Side-chain substitutions in a minibinder against translation initiation factor IF-1

The site on bacterial translation initiation factor IF-1 posed a mixed chemical problem: aliphatic side chains on its strands lay beside loops bearing proline, tyrosine and acidic residues. A helical binder, here one of 90 residues, had to cover the nonpolar surface while leaving the polar groups with either water or a partner. All structures and binding outcomes described here were calculated, and none was measured.

Target sequence: MRKPRRSSGGGSRGKGRPPREREERAPKEDVIEIDGVVAETLPNAMFRVEIEGGHKVLAHISGKMRMNFIRILPGDAVKVELSPYDLTRGRITSRYK

Starting binder sequence: PSPREEAMIAYREIMKRFVRRIRELKAMGLSEEEIKRRLEELRKEFAKIVGRELPKGFSEVELNTAKKALKVLAEKAKKRMIKEVREAQQ

Here is the predicted structure of the unmutated complex.
Amino acid sequence: MRKPRRSSGGGSRGKGRPPREREERAPKEDVIEIDGVVAETLPNAMFRVEIEGGHKVLAHISGKMRMNFIRILPGDAVKVELSPYDLTRGRITSRYK
Amino acid sequence: PSPREEAMIAYREIMKRFVRRIRELKAMGLSEEEIKRRLEELRKEFAKIVGRELPKGFSEVELNTAKKALKVLAEKAKKRMIKEVREAQQ
Repeated sequence: MRKPRRSSGGGSRGKGRPPREREERAPKEDVIEIDGVVAETLPNAMFRVEIEGGHKVLAHISGKMRMNFIRILPGDAVKVELSPYDLTRGRITSRYK
Repeated sequence: PSPREEAMIAYREIMKRFVRRIRELKAMGLSEEEIKRRLEELRKEFAKIVGRELPKGFSEVELNTAKKALKVLAEKAKKRMIKEVREAQQ
């Protein structure tokens, strides 16, 4: 055993977003990165994102993007991280434009 | 529970099993070629399980996304395991 790596666990938290109760989250190395297009904005920095084939996921903006005041609008192309264990929810990590 | 809810539960269990099987392979001290071969065999095995057990509750898009999840996890495991083998040979 050379060097154990400590997995970073944790949830996304944003101002004004209600805390989610305990849920399992994939470690960062286990996320699925998928491109999508924002279909609509929702309260508390949440978004409905349409990924390839018309499947829609509920995604929150990453804390880094929130701290950098990145605006997300309907029609924007985005990168979304999905958990391999829950295909209905994701995290927007970047905007392509 | 709805058929979709049942399928999501089954999906989660399938993915837990897949990850457990990957951990078992990692513990075996496999060569680089065995890692490639066994991970691809495991991915194919679980793609068949997904395609057989989930269609009643998953759309075609969800099935394709599930199979992509298997590919992502297998590829990440392959890269990590091969890196560890190469580092151990230094």

Each mutant was made from, and compared with, the parent, meaning the best design up to that point. All substitutions were in the binder, and they were carried forward only when the mutant became the parent.

1. Y11W, R12M and V61K changed both contacting helices. In helix 1, Tyr11 had hydrogen-bonded to the target's Pro84 backbone and lain against Pro84, Tyr85 and Leu87, while Arg12 grazed Tyr85. In helix 3, Val61 had met target Gly53 and His55. The predicted effect was negative. The mutant could not be placed reliably, so the bulk of tryptophan and the charge of lysine were only possible causes.

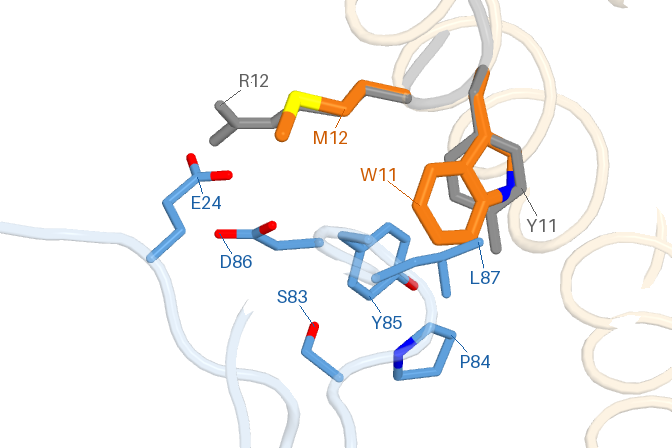
Y11W and R12M overlaid on the parent's pose near target Pro84, Tyr85 and Leu87, with old side chains gray, new ones orange and target residues blue. Each close-up shows one of several predicted models, with close polar atoms joined by dashes; a bond that most other predictions lack is treated as absent in the text.

2. T65F and K68L altered helix 3, where Thr65 had touched target Leu87 and Lys68 had just reached Ile34. The calculation strongly favored this mutant, which became the parent. Phe65 lay against target Ile51, His55, Leu82 and Leu87, and Leu68 settled on Ile34. The ring probably filled a largely nonpolar patch that threonine was too small to cover, although the two substitutions were not separated.

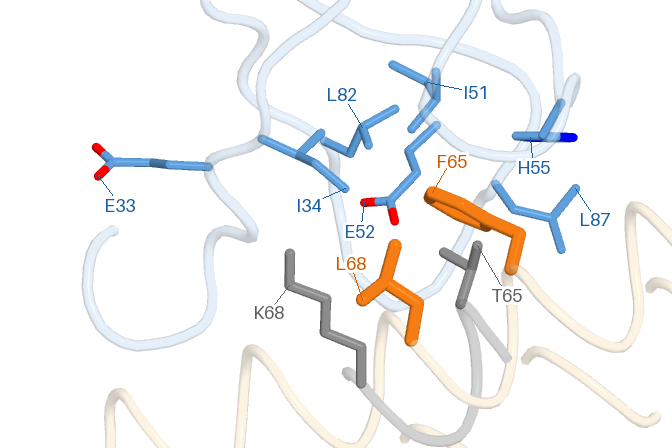
T65F and K68L with target Ile34, Ile51, His55, Leu82 and Leu87.

3. E62R, F65L and R80Q replaced that ring and two other helix 3 residues. Glu62 had brushed target His55, and Arg80 had rested on target Glu29 and hydrogen-bonded to its backbone. The predicted effect was strongly negative. Leu65 kept only His55, Gln80 made no lasting contact, and Arg62 merely skimmed target Leu87 and Thr88. Uncovering the nonpolar patch was a likely part of the cost.

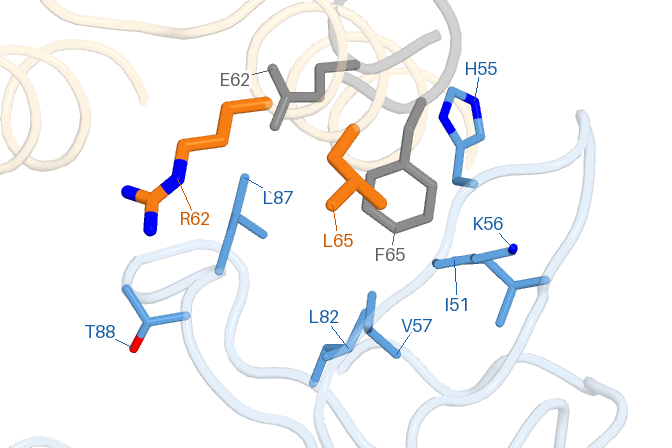
F65L and E62R near target Ile51, His55, Leu82, Leu87 and Thr88.

4. R12A shortened an arginine that had leaned on target Tyr85, while V50L changed a helix 2 residue with no stable target contact. The pair was strongly disfavored. Ala12 hardly reached Tyr85, and Leu50 stayed out of the interface. Lost cover over the tyrosine ring may have mattered, but so might a disturbance of the binder's own packing.

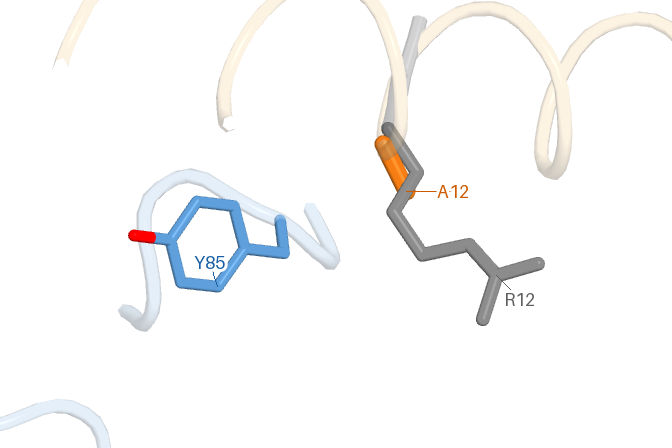
R12A beside target Tyr85.

5. R23L, E62T and L68F came together. Arg23 in helix 1 and Glu62 had made glancing contacts with target Asp30 and His55, respectively, and Leu68 had covered target Ile34. The calculation strongly disfavored the mutant. It gave no dependable binding geometry, leaving no contacts from which to assign a cause.

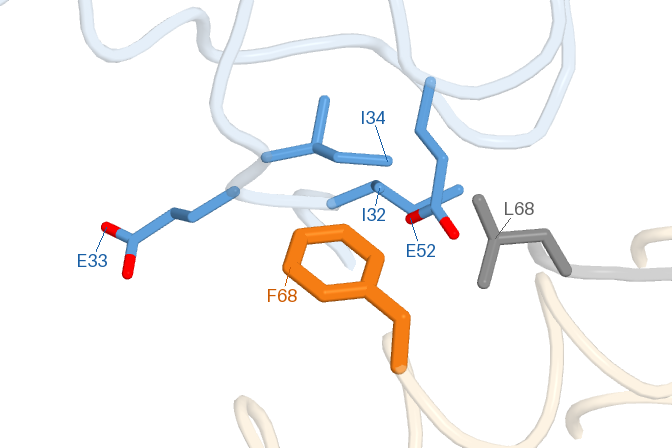
L68F overlaid on the parent's pose near target Ile32, Ile34 and Glu52.

6. K26M was paired with L68F, replacing a helix 1 lysine that had grazed target Glu29 and the leucine on target Ile34. The predicted effect was about neutral, and the parent was retained. Phe68 still met Ile34, Met26 had no consistent partner, and binder Lys76 and Arg80 lost hydrogen bonds to the target backbone at Lys28 and Glu29. Position 68 apparently had room for a ring, which shifted suspicion in the previous mutant toward R23L or E62T.

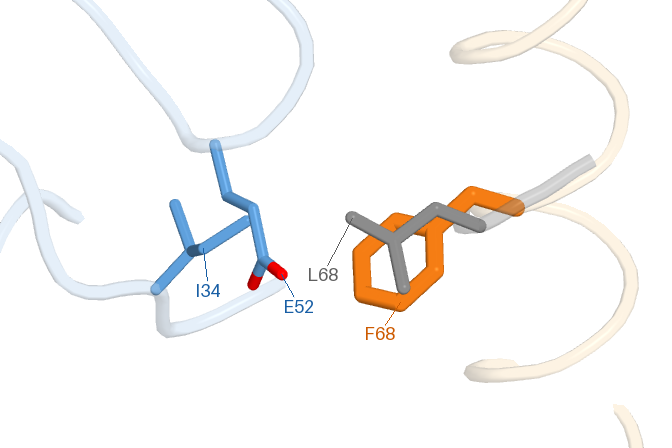
L68F with target Ile34 and Glu52.

7. R4Q, K16F and V61F were combined. In helix 1, Arg4 had just reached target Thr88 and Lys16 had lain along Tyr85, while binder Val61 sat against target Gly54 and His55. A large negative effect was predicted, and the complex could not be modelled with confidence. A ring at position 61 might have crowded the target backbone, but this remained conjecture.

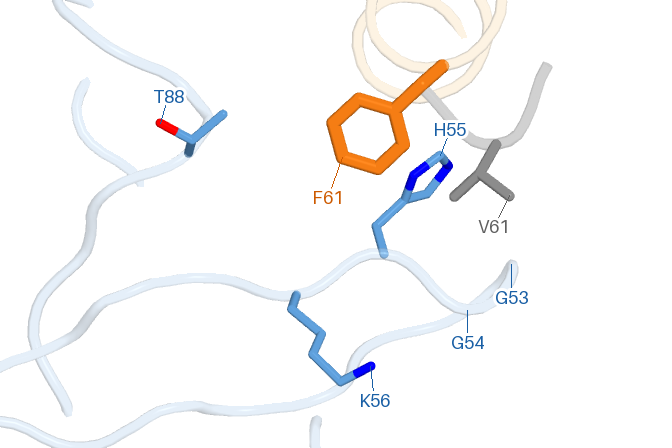
V61F near target Gly53, Gly54 and His55.

8. V19I and F65L changed the helix 1 valine touching target Asp30 and Tyr85 and the ring spanning target Ile51, His55, Leu82 and Leu87. This mutant was strongly disfavored by the calculation. Leu65 retained His55 and Leu87 but lost Ile51 and Leu82, and Ile19 only brushed Asp30. Taken with mutant 3, this suggested that position 65 needed reach as well as hydrophobicity.

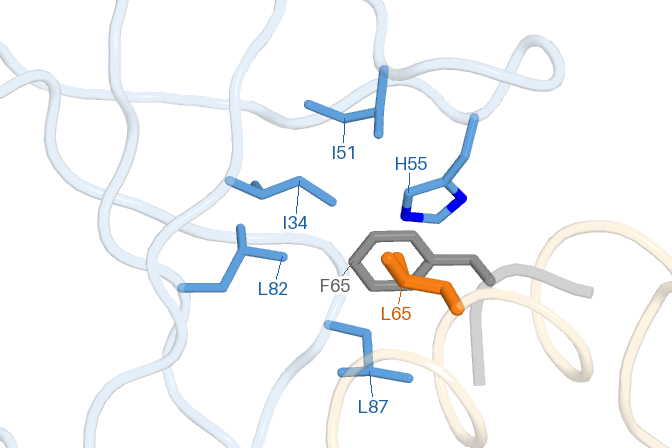
F65L among target Ile34, Ile51, His55, Leu82 and Leu87.

9. M8T and K16Y both lay in helix 1, where Met8 had contacted target Leu87 and Thr88, and Lys16 target Tyr85. The predicted effect was strongly negative. Tyr16 maintained the Tyr85 contact, whereas Thr8 no longer engaged the target. Threonine was probably too short to replace methionine, though a penalty from Tyr16 could not be excluded.

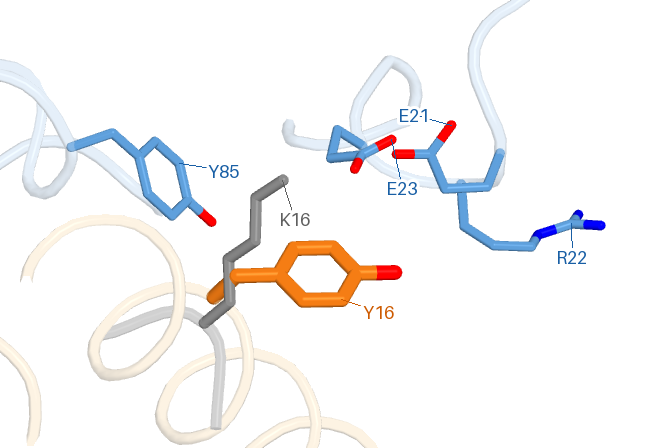
K16Y with target Glu21, Arg22, Glu23 and Tyr85.

10. Y11S and F65V exchanged two aromatic residues for small ones. Tyr11 had bonded to the target's Pro84 backbone and touched Tyr85 and Leu87, while Phe65 covered the nonpolar patch. The calculation disfavored the pair by a wide margin. Ser11 made only faint contact with target Leu87, as did Val65 with Val57, Leu82 and Leu87. Both helices presumably buried less surface as a result.

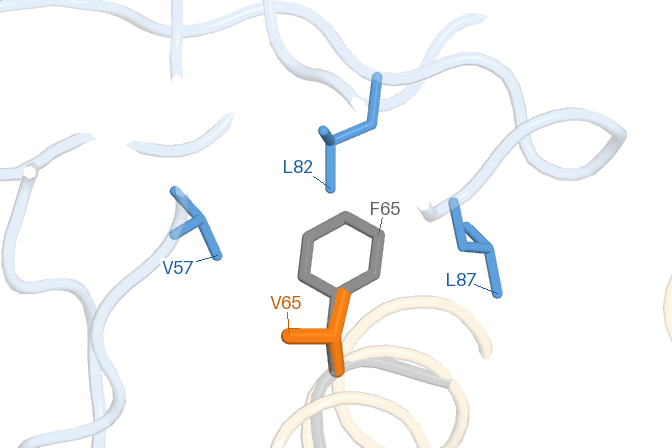
F65V near target Val57, Leu82 and Leu87, with the parent overlaid on the mutant's pose.

11. Y11L, F58I and L68K replaced the hydrogen-bonding tyrosine, a loop phenylalanine resting on target Leu87, and the leucine on target Ile34. The predicted effect was positive, and this mutant became the parent. Leu11 only grazed Leu87, Ile58 left the interface, and Lys68 kept the Ile34 contact. Binder Phe65 and Ala69 gained contacts with target Ile34 and Leu87, respectively. The contacts did not clearly explain the gain, although lysine may have suited the acidic surroundings while its methylene chain stood in for leucine.

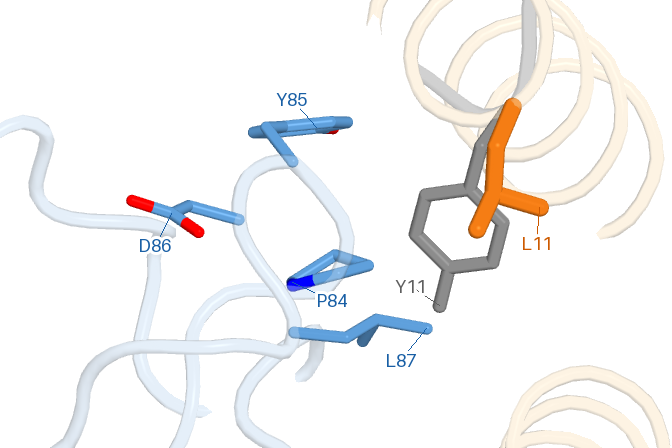
Y11L beside target Pro84, Tyr85, Asp86 and Leu87.

12. M15I, E62N and K76I were made next. Met15 in helix 1 had covered target Pro84, and Glu62 had skimmed target His55. Lys76 in helix 3 had lain against target Glu29 and hydrogen-bonded to the backbone of Lys28 and Val31. The mutant was strongly disfavored, with no trustworthy placement on the target. An isoleucine side chain cannot make lysine's hydrogen bonds, which offered one plausible cause among the three substitutions.

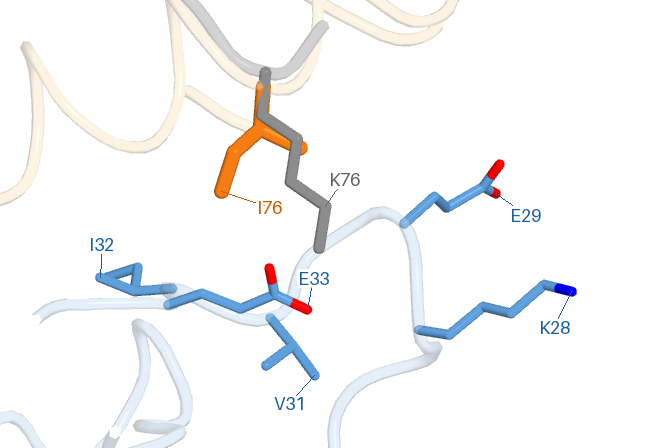
K76I overlaid on the parent's pose near target Lys28, Glu29 and Val31.

13. F65S and K68R changed the ring contacting target Ile34, Ile51, His55, Leu82 and Leu87, along with the lysine on Ile34. The predicted effect was negative and large. Ser65 hydrogen-bonded to His55, and Arg68 kept Ile34 while forming a salt bridge with target Glu52. These polar interactions apparently could not repay the loss of the ring's nonpolar contacts.

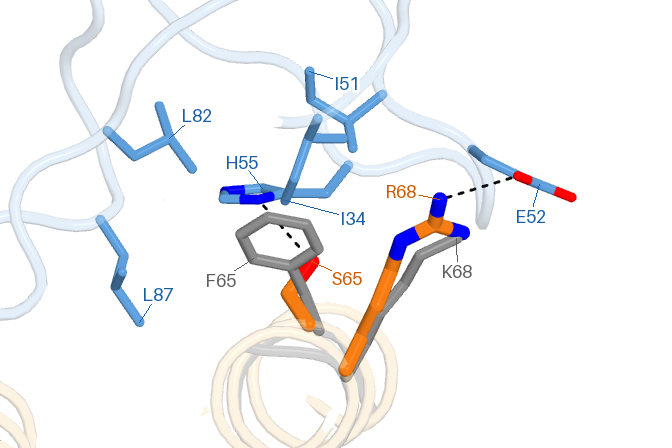
F65S and K68R with target Ile34, Ile51, Glu52 and His55.

14. F65H and A66S put an imidazole in place of the ring on the nonpolar patch and added a hydroxyl to an alanine that had lightly touched target Leu87. The calculation strongly disfavored them and left the binding geometry uncertain. Both new side chains cost more to remove from water, a likely handicap against this surface.

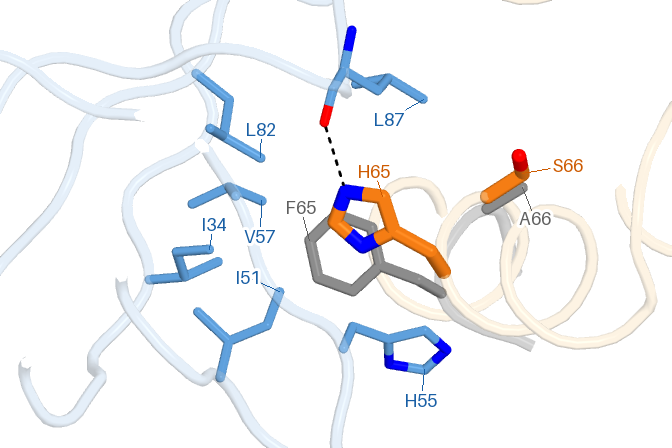
F65H and A66S near target Ile51, His55, Leu82 and Leu87.

15. L11Y, V19I and V72I enlarged three side chains. Leu11 had scarcely reached target Leu87, Val19 had met target Pro84 and Tyr85, and Val72 in helix 3 had touched target Ile32. The mutant was favored by the calculation and became the parent. Tyr11 regained its hydrogen bond to the Pro84 backbone and lay along target Tyr85, Asp86 and Leu87. Ile19 added target Asp30, and Ile72 stayed on Ile32. Fuller coverage of the loop probably helped, but no single substitution could be credited.

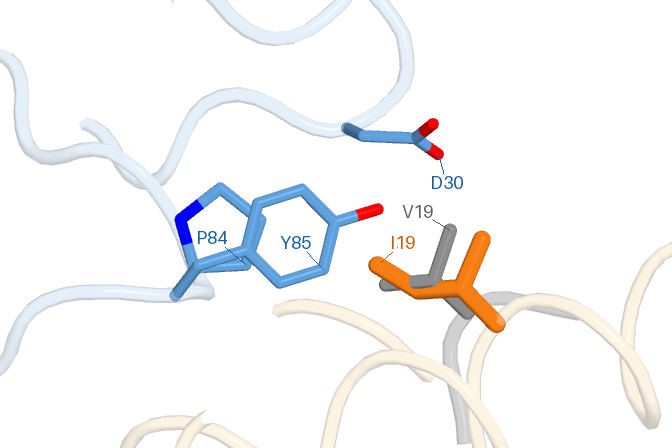
V19I with target Asp30, Pro84 and Tyr85.

16. E62D and R80K preserved both charges. Glu62 had brushed target His55 and Leu87, and Arg80 had lain against target Glu29 in a salt bridge. The predicted effect was negative. Asp62 gained a hydrogen bond to His55, and Lys80 kept the salt bridge without the accompanying packing. Binder Lys68 also lost a salt bridge that it made to target Glu52 in the parent, and these losses may have outweighed the new bond.

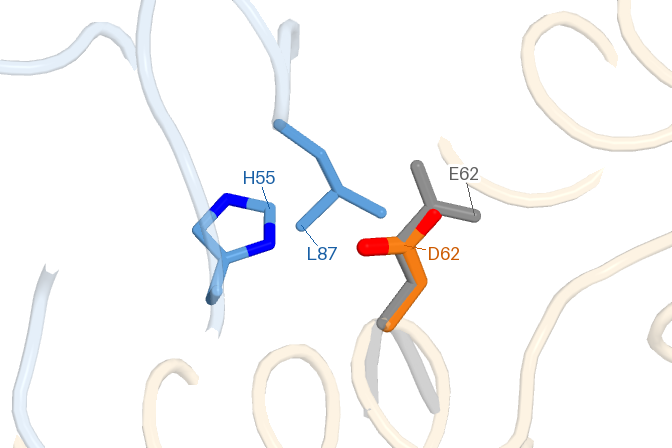
E62D beside target His55 and Leu87.

17. I19Y, V61L and L73N altered three aliphatic residues. Ile19 had contacted target Asp30, Pro84 and Tyr85, Val61 target Gly54 and His55, and Leu73 in helix 3 target Asp30 and Ile32. The calculation strongly disfavored the combination and produced no reliable complex. Crowding at position 19 or 61 and a polar amide beside Ile32 were all possible reasons.

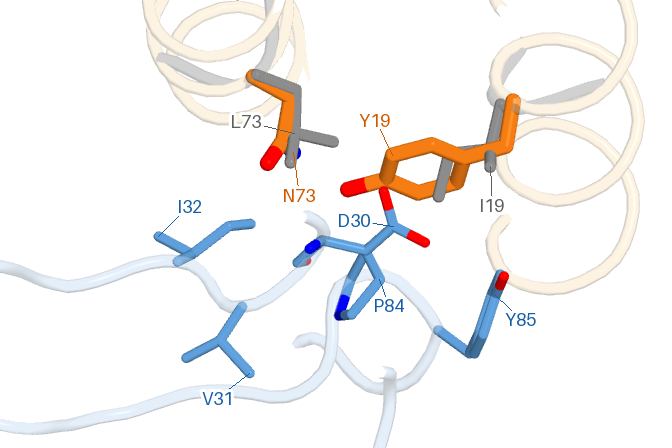
I19Y and L73N overlaid on the parent's pose near target Asp30, Ile32, Pro84 and Tyr85.

18. E13R, K16R and G51Q changed the lysine on target Tyr85 and two residues without persistent target contacts, Glu13 in helix 1 and Gly51 in helix 2. The prediction was essentially unchanged, so the parent stayed. Arg16 still lay on Tyr85, and the other two remained uninvolved. Either long basic side chain seemed able to cover the ring.

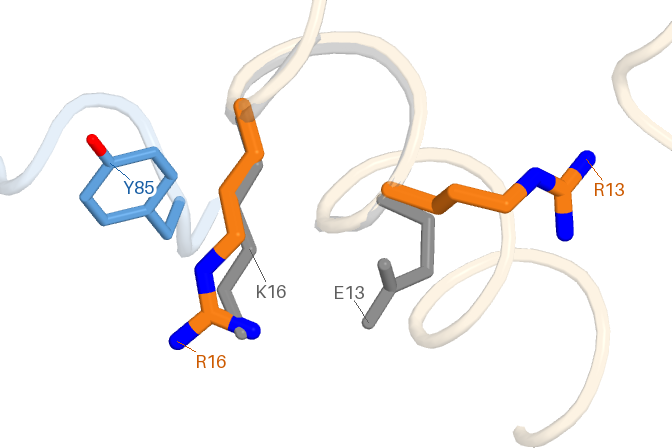
K16R and E13R with target Tyr85.

19. R4Q, K68M and R80H replaced three basic residues. Arg4 had grazed target Thr88, Lys68 had touched target Ile34 and paired with Glu52, and Arg80 had paired with target Glu29. The predicted effect was negative. Gln4 and His80 made no stable contacts, and Met68 only skimmed Ile34 and Glu52. Loss of the salt bridges was the simplest interpretation.

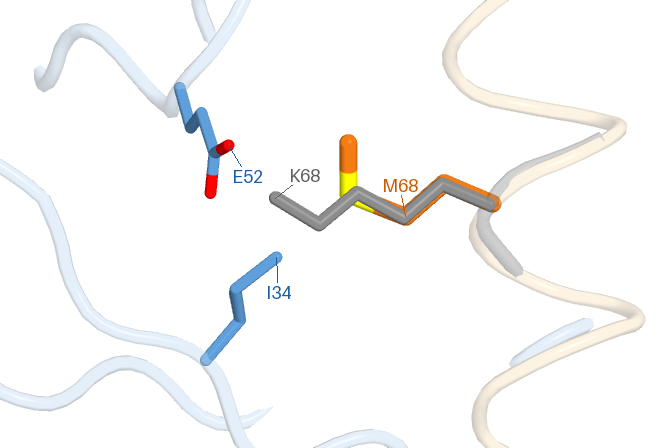
K68M near target Ile34 and Glu52.

The best design overall was mutant 15, which the calculation strongly favored over the start and modelled with a confident interface. It differed from the start by V19I, F58I, T65F and V72I, since Tyr11 and Lys68 had each been replaced and then restored.

Final binder sequence: PSPREEAMIAYREIMKRFIRRIRELKAMGLSEEEIKRRLEELRKEFAKIVGRELPKGISEVELNFAKKALKILAEKAKKRMIKEVREAQQ

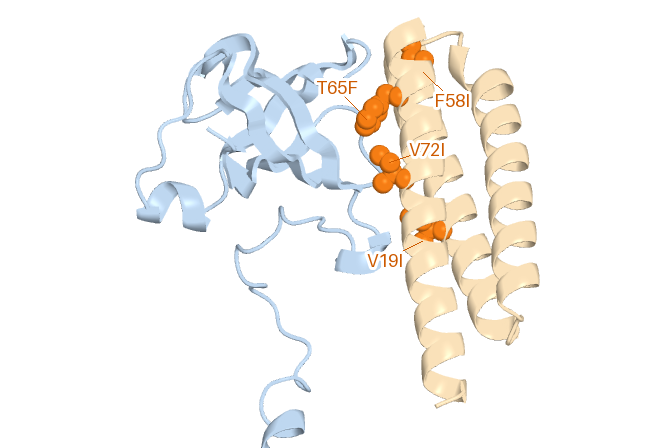
The final complex, with the target pale blue, the binder pale orange and the side chains that differ from the start as orange spheres.

Above all, the predictions favored a large nonpolar ring at binder position 65, against target Ile51, His55, Leu82 and Leu87. Every mutant that replaced this phenylalanine with leucine, valine, serine or histidine was strongly disfavored, although each carried other substitutions. Around it, the preferred design used aliphatic side chains: a compact Val61 against target Gly54 and His55, and Ile72 and Leu73 over target Ile32. Binder Met8, Tyr11, Met15 and Ile19 covered the target loop from Pro84 to Leu87, with the long chains of binder Arg12 and Lys16 on its Tyr85. Tyr11 supplied a hydrogen bond to the target backbone, though one favored mutant did without it.

Around this core, the predictions favored long basic side chains, with binder Arg23, Lys68 and Arg80 paired to target Asp30, Glu52 and Glu29, respectively, and binder Lys76 bonded to the target backbone. On the evidence of combined substitutions, they argued against shortening positions 8 and 12, enlarging Val61, replacing Glu62 or Arg80, and giving up nonpolar coverage at position 65 for a hydrogen bond.